Designing a nanobody against a DUF1330 domain-containing protein

The target, a DUF1330 domain-containing protein from Bacteroidota, or possibly one domain of it: MKKLLLLLIILFGCSTQSSKNKVGMQFLLDVKYQQKYENAYQEYRENIAPILNGAEMYIAKIDGNGVQGANYINLVTAKNEEHLNSVLEEVLKSKYHSEYHLKIGKEKGDVIVISTVRFEFK

The starting binder, a nanobody of 123 residues: QVQLQESGGGLVQAGGSLRLSCAASGQSSLLDNMGWFRQAPGKEREFVALIEVFWGTTYYADSVQGRFTISRDNAETTVYLQMNSLKPEDTAVYYCAAGRNPNPPRSSEFPYWGQGTQVTVSS

Modelled complex:
């Protein structure tokens, strides 16, 4: 009875530890030059596509009144946290991330990050 | 595990400049924020500067705003703190920190720390 109870605790702990829900990272953006941003994002997305390794990345335009003046969502999703972190690290090491930020005028304040959130799908 | 190594500390005259570096190594999985804290003798560790990795958004303590600049080299995973117009009250051990920093930035929210580098500003 005690050995069976211990075995159930071990098996239950292992099964609950092994799977993770899909995760992502969201950026709310205030974009001054919307068409310029969308064009630069399209080029960026095409360039990084080979290193996404099954992760999904896209933007959406917010129609109407966004939080604190946000007008775009930039979203990345992956199968788990380790997958998300690996993809983001590869993107950061590439030249495409810095080229994208230059083209959208990030240094000039043409794009302002309103918020950044990590999340897990439930 | 992530390892953080500071360099660039030293002795400098008031009004002078120093540049600190923090190199990340080991299992350096992506961390959302990297930054600097400092601790003077007999005081609590205090926030100095933070950079968010993906967009490069920076945050500064009021006491250093306009004098210090944090930056990051994405290719090298190295964070820099350019410290200009140094004052004697900037004297402290400076620590690099990394992690997922909630707002406001607190030292208890960072799982990874360097060993610290001494900055001494003489009058």
């Amino acid at each position: 009875m005690k050995k069976l109870l211990l075995l159930l605790i071990i098996l239950f702990g292992c099964s609950t530890q092994s799977s993770k829900n899909k995760v992502g990272m969201q950026f709310l953006l205030d974009v001054k030059y919307q068409q310029k941003y969308e064009n630069a994002y399209q080029e960026y997305r095409e360039n990084i596509a080979p290193i996404l390794n099954g992760a999904e990345m896209y933007i959406a335009k917010i129609d109407g009144n966004g939080v604190q003046g946000a007008n775009y969502i930039n979203l990345v999703t992956a199968k788990n946290e380790e997958h998300l972190n690996s993809v983001l690290e590869e993107v950061l090491k590439s030249k495409y991330h810095s080229e994208y930020h230059l083209k959208i005028g990030k240094e000039k304040g043409d794009v302002i990050v309103i918020s950044t959130v990590r999340f897990e799908f439930k | 595990q992530v390892q953080l190594q500071e360099s660039g500390g030293g002795l400098v005259q008031a009004g002078g400049s120093l540049r600190l570096s923090c190199a990340a190594s080991g299992q350096s999985s992506l961390l959302d924020n990297m930054g600097w804290f400092r601790q003077a003798p007999g005081k609590e560790r205090e926030f100095v500067a933070l950079i968010e990795v993906f967009w490069g958004t920076t945050y500064y303590a009021d006491s250093v705003q306009g004098r210090f600049t944090i930056s990051r080299d994405n290719a090298e995973t190295t964070v820099y703190l350019q410290m200009n117009s140094l004052k004697p009250e900037d004297t402290a051990v400076y620590y690099c920190a990394a992690g997922r920093n909630p707002n406001p930035p607190r030292s208890s929210e960072f799982p990874y720390w360097g060993q610290g580098t001494q900055v001494t500003v003489s009058s």

Residues are numbered sequentially along each chain, with no antibody scheme. All structures and rankings here are computed, and none has been confirmed by experiment.

The site spans helices and strands of the target. Its nonpolar residues include Phe27, Leu88, Leu92 and Val113, and its charged ones include Glu81, Glu89, Lys106 and Arg118. The binder meets it mainly through Leu30 and Asp32 in CDR1, Val53, Phe54 and Trp55 in CDR2, and Arg100 in CDR3. Each design is made from, and compared with, the best one so far, called the parent sequence.

Changing leucine 30 to isoleucine, in CDR1, leaves the rank about the same. Both side chains rest against the target's helical Asn85 and Leu88, and isoleucine also reaches Leu92. The added contact brings no clear benefit, and leucine stays.

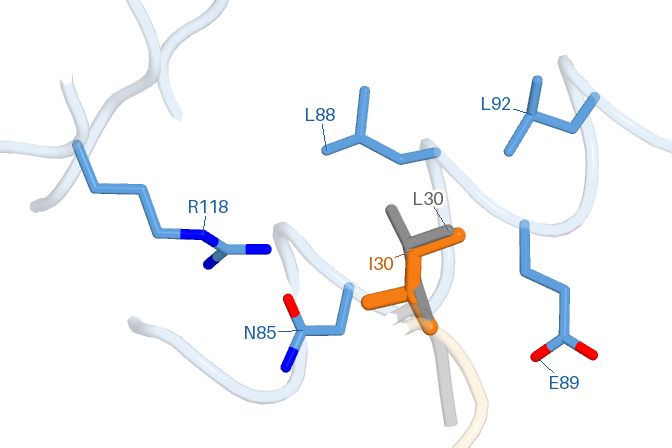
Leucine 30 (old, gray) to isoleucine (new, orange), with the target's Asn85, Leu88 and Leu92 in blue. In every panel, a dashed line is a polar contact in that particular model; the text counts only contacts that most of the models share.

With leucine 30 changed to phenylalanine, the design ranks higher. The ring keeps the contacts with the target's Asn85 and Leu88 and extends to Glu89. A broad, flat side chain probably covers this helix surface better than a branched one. Phe30 enters the parent sequence.

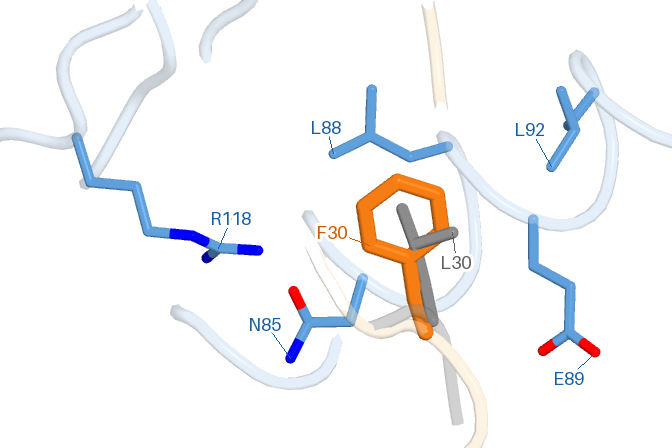
Leucine 30 to phenylalanine, near the target's Asn85, Leu88 and Glu89.

Phenylalanine 54 to serine, in CDR2, ranks far lower. The parent's ring sits among the target's Phe27, Leu88, Val91 and His97, and its backbone hydrogen bonds to His97. With serine, the binder can no longer be placed reliably. A small polar group presumably leaves this mostly hydrophobic pocket unfilled.

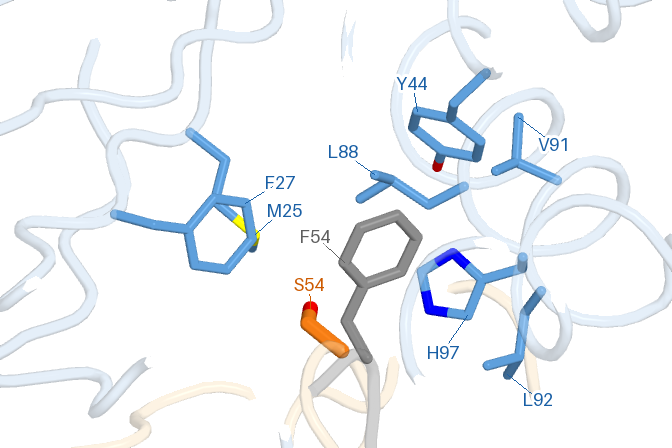
Phenylalanine 54 to serine, laid onto the earlier design's pose, with the target's Phe27, Leu88, Val91 and His97.

Changing phenylalanine 30 to arginine lowers the rank. The contacts with the target's Asn85, Leu88 and Glu89 disappear, and nothing lasting replaces them. Arginine might seem a natural partner for Glu89, but no salt bridge forms, which suggests that nonpolar surface matters more here than charge.

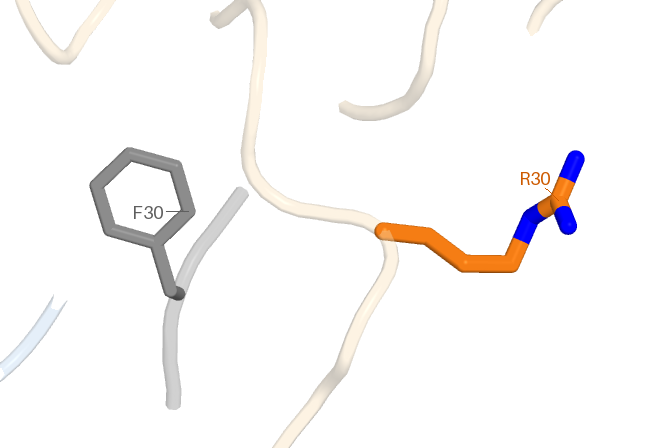
Phenylalanine 30 to arginine, with the old binder laid onto the new pose and no target residue close enough to draw.

A design combining valine 53 to asparagine in CDR2 with arginine 100 to glutamine in CDR3 ranks lower. Either residue at 53 only grazes the target's Leu92. Gln100 removes a positive charge from beside the target's Arg118, but merely brushes Glu81, Asn85 and Arg118. Any relief from repulsion seems insufficient, though the loss cannot be assigned to either change.

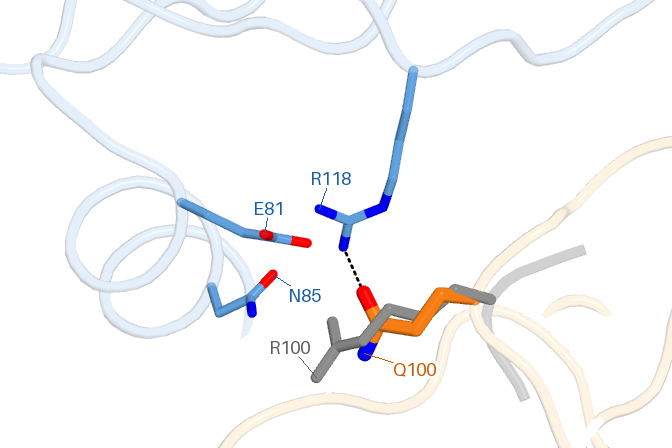
Arginine 100 to glutamine, near the target's Glu81, Asn85 and Arg118.

Phenylalanine 30 to tryptophan makes little difference to the rank. The larger ring retains the target's Asn85, Leu88 and Glu89 and adds Leu92. As with isoleucine, reaching Leu92 brings no evident gain. The position appears to accept either aromatic ring, and the parent sequence keeps phenylalanine.

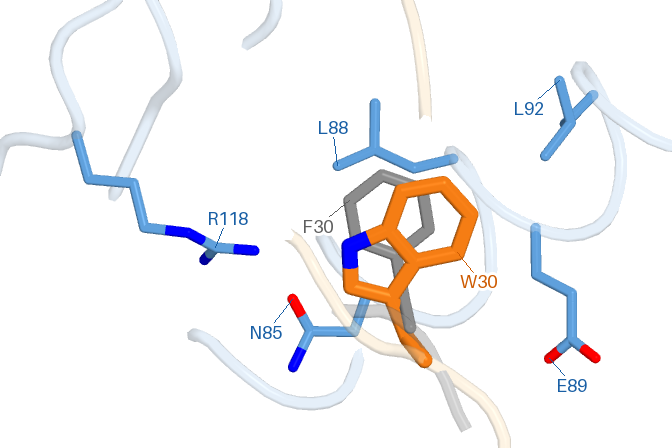
Phenylalanine 30 to tryptophan, beside the target's Asn85, Leu88, Glu89 and Leu92.

When aspartate 32 in CDR1 becomes proline, the design ranks far lower. Aspartate lies against the target's Arg118 and forms a salt bridge with it, whereas the proline variant finds no dependable binding position. Proline removes the charge and also constrains the backbone, so either effect could be responsible.

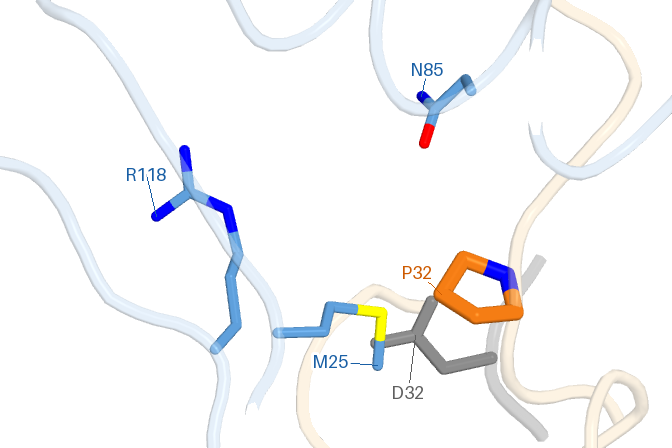
Aspartate 32 to proline, with the target's Met25, Asn85 and Arg118.

Arginine 100 to isoleucine together with proline 102 to leucine, both in CDR3, ranks lower. Ile100 makes only faint contact with the target's Arg118, Leu102 meets Thr116 just as proline did, and the binder's Phe30 gains Leu92. These contacts do not explain the drop, but again a design that removes the like charge beside Arg118 fails to improve.

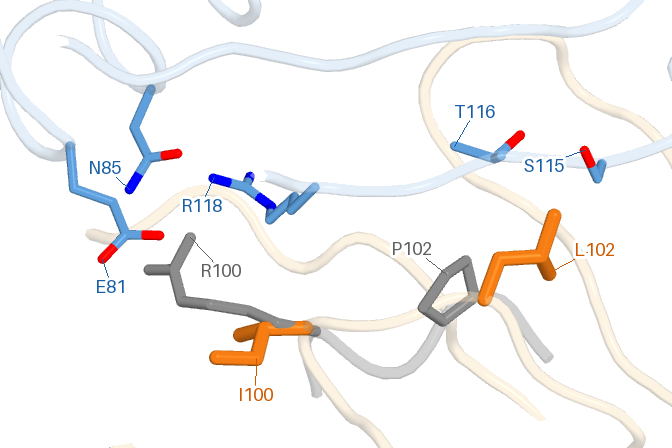
Arginine 100 to isoleucine and proline 102 to leucine, near the target's Thr116 and Arg118.

Changing aspartate 32 to tyrosine and phenylalanine 54 to valine also ranks lower. Tyr32 loses the salt bridge to the target's Arg118 and holds no other contact. Val54 keeps the backbone hydrogen bond to His97 and touches Met25 and Phe27, but gives up Leu88 and Val91. The binder shifts, with its Leu31 taking over the target's Asn85 and Leu88 from Phe30. Both the lost charge and the smaller side chain may contribute.

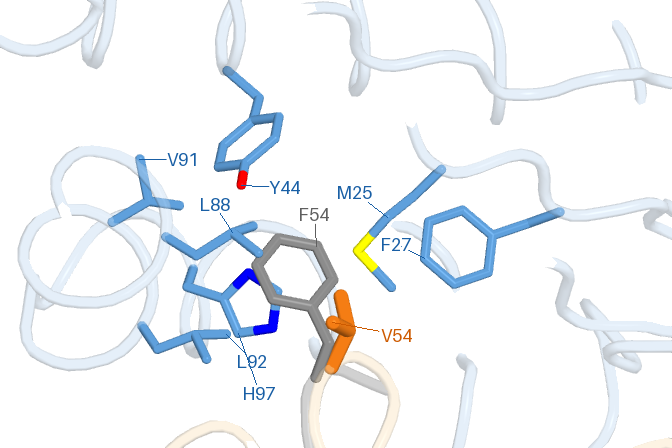
Phenylalanine 54 to valine, among the target's Met25, Phe27, Leu88 and His97.

Threonine 57 to glutamine, in CDR2, raises the rank. Threonine scarcely reaches the target's Lys106 and Val113. Glutamine hydrogen bonds to Lys106 and to the backbone of Val113, and also lies against that valine. The binder's Tyr59 gains a hydrogen bond to the same backbone, while its Pro102 loses Thr116. The longer polar side chain probably helps by reaching partners that threonine cannot, and Gln57 is carried forward.

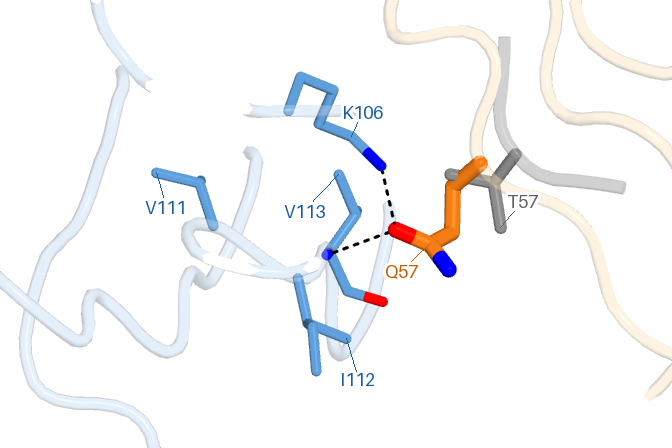
Threonine 57 to glutamine, beside the target's Lys106 and Val113.

The pairing of glutamate 52 to serine in CDR2 with arginine 100 to tyrosine ranks far lower. In this parent, Glu52 lightly touches the target's Phe27 and Thr116, while Arg100 lies against Arg118 and forms a salt bridge with Glu81. The variant has no reliable predicted placement, so its contacts cannot tell us which change does the damage.

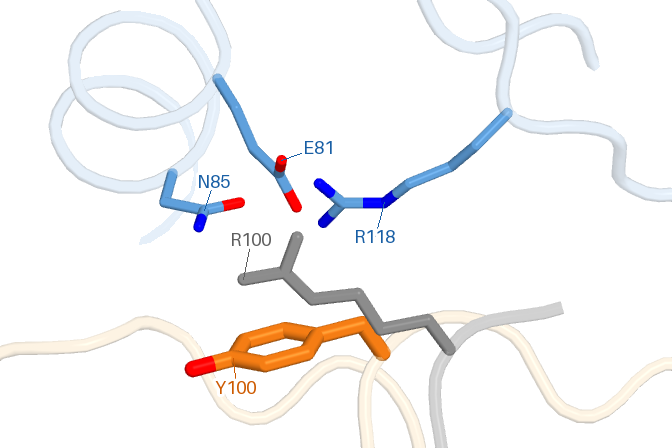
Arginine 100 to tyrosine, with the target's Glu81, Asn85 and Arg118.

Asparagine 101 to glutamate, in CDR3, ranks level with the parent sequence. Asparagine only skims the target's Val117, and glutamate makes no consistent contact, even with the positive Arg118 in the vicinity. This side chain seems to contribute little, and the change is not kept.

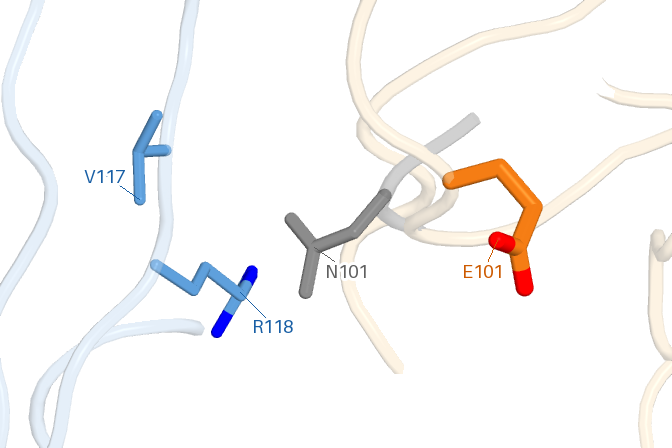
Asparagine 101 to glutamate, near the target's Val117 and Arg118.

With glutamine 57 changed to asparagine and asparagine 101 to glycine, the rank falls. The shorter Asn57 still hydrogen bonds to the target's Lys106 and touches Val113, but both it and the binder's Tyr59 lack the hydrogen bonds to the Val113 backbone. Gly101 loses the light touch on Val117. The missing bonds are a plausible cause, although glycine may also loosen CDR3.

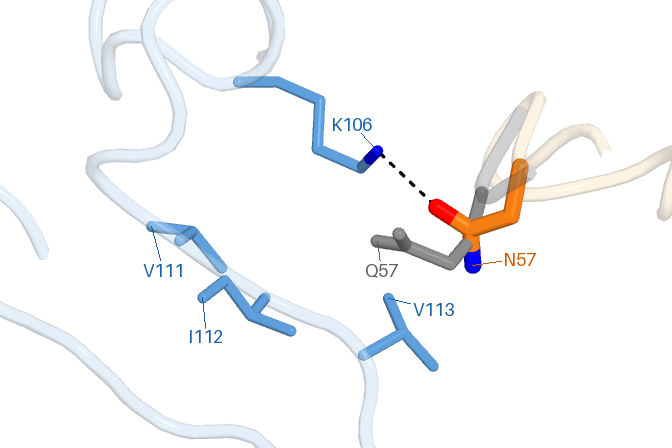
Glutamine 57 to asparagine, beside the target's Lys106 and Val113.

Phenylalanine 54 to tryptophan combined with glutamine 57 to aspartate ranks higher. Trp54 keeps the target's Phe27, Leu88, Val91, Leu92 and His97, reaches Met57, and adds a backbone hydrogen bond with His101. The binder's Asp57 gives up Val113 and turns the hydrogen bond with Lys106 into a salt bridge. Its Trp55 loses the target's His101, Ile104 and Val111. A fuller pocket and a charge pair may outweigh these losses, but their shares cannot be separated. Both changes join the parent sequence.

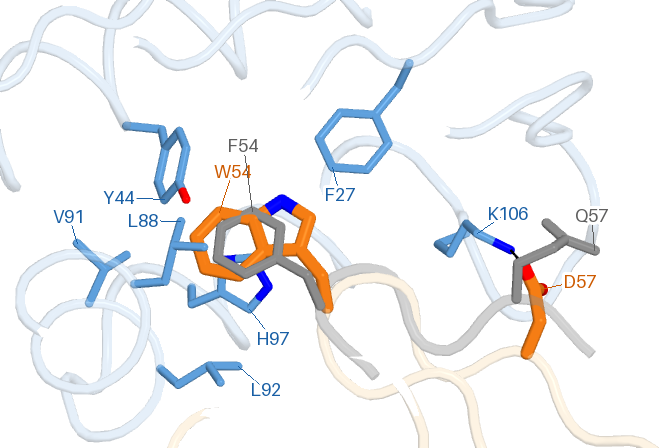
Phenylalanine 54 to tryptophan and glutamine 57 to aspartate, with the target's Phe27, Leu88, His97 and Lys106.

Leucine 31 to valine in CDR1, along with proline 104 to alanine in CDR3, gives a higher rank. Neither position holds a contact with the target before or after. Elsewhere, the binder's Arg100 trades its salt bridge with Glu81 for contact with Asn85, and Pro102 regains Thr116. The effect is probably indirect, perhaps through the way the loops settle, and both changes are kept.

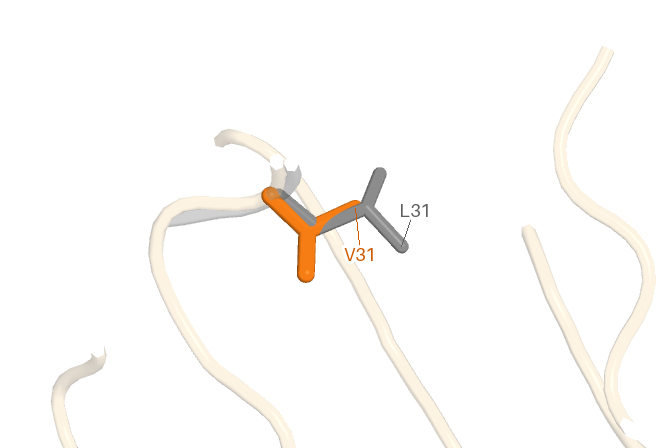
Leucine 31 to valine, with no target residue close enough to draw.

Serine 28 to threonine, in CDR1, ranks far lower. Serine lightly touches the target's Glu82, Asn85, Ser86 and Glu89, and threonine only Glu89. The binder's Ser29 loses its hydrogen bond to Glu89, and Phe30 loses Leu88 and Glu89. In exchange, Ser29 meets Asn85, Arg100 recovers its salt bridge with Glu81, and the binder's Asn101 hydrogen bonds to the Thr116 backbone. The extra methyl group seems to unseat CDR1 from the helix, at a cost these gains do not cover.

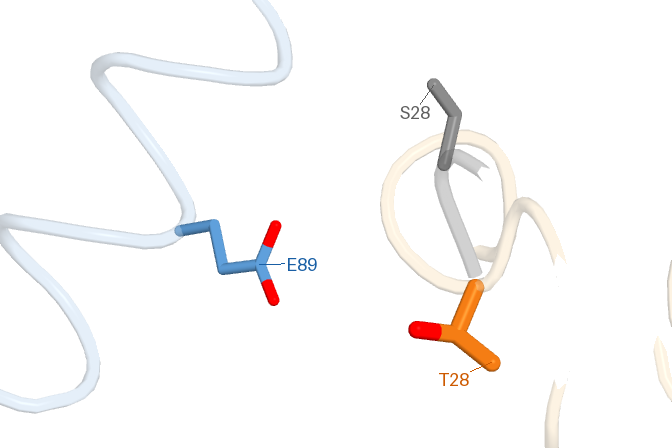
Serine 28 to threonine near the target's Glu89, with the old binder laid onto the new pose.

Combining serine 28 to threonine with serine 107 to alanine, in CDR3, likewise ranks far lower. The binder's residue 107 stays clear of the target in both forms. Thr28 again just touches Glu89, and Ser29 and Phe30 lose the same helix contacts. Since threonine alone produces a large drop, it is the likely cause here too.

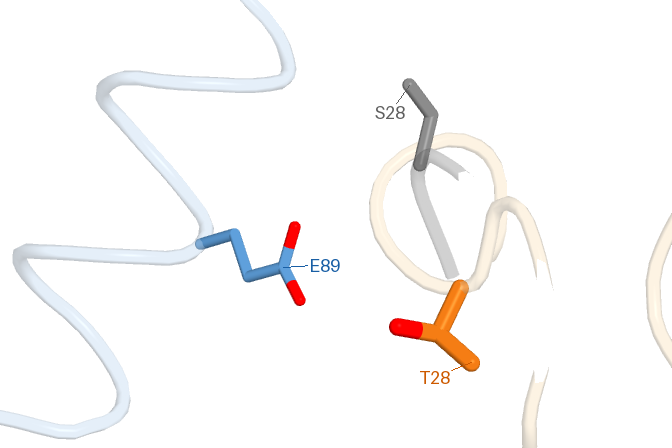
Serine 28 to threonine in the design that also carries Ala107, near the target's Glu89, with the old binder laid onto the new pose.

The best design overall carries Phe30, Val31, Trp54, Asp57 and Ala104. It ranks far higher than the starting binder, and its interface is predicted with confidence.

Its sequence: QVQLQESGGGLVQAGGSLRLSCAASGQSSFVDNMGWFRQAPGKEREFVALIEVWWGDTYYADSVQGRFTISRDNAETTVYLQMNSLKPEDTAVYYCAAGRNPNAPRSSEFPYWGQGTQVTVSS

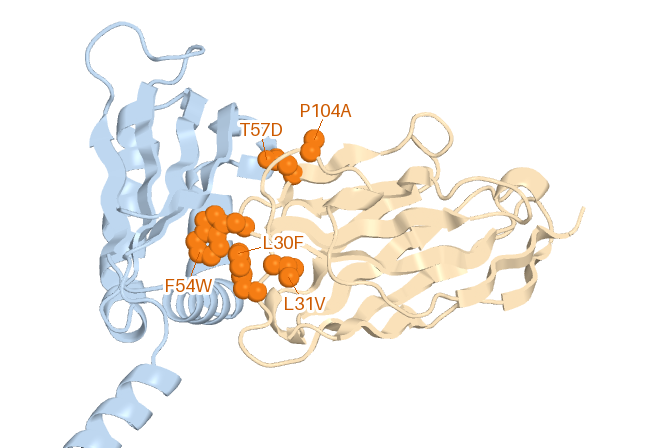
The final complex, with the target in pale blue, the binder in pale orange and the side chains that differ from the start as orange spheres.

For this target, the predictions favor a large aromatic side chain at binder position 54, filling the pocket around the target's Phe27, Leu88, Val91, Leu92 and His97. The neighboring Trp55, never varied, covers Phe27, Leu29, Lys106 and Val113. They also favor phenylalanine or tryptophan at binder position 30 against the helix, supported by serine at 28 and a hydrogen bond from Ser29 to the target's Glu89.

Around these rings, the predictions favor aspartate at binder position 32 for the target's Arg118, and a partner for Lys106 at 57, either glutamine or, alongside Trp54, aspartate. Arg100 is worth keeping despite the nearby like charge, although its replacements were only tried with other changes. Val31 and Ala104 are favored as a pair. The choices to avoid are small side chains at 54, arginine at 30, proline at 32 and threonine at 28.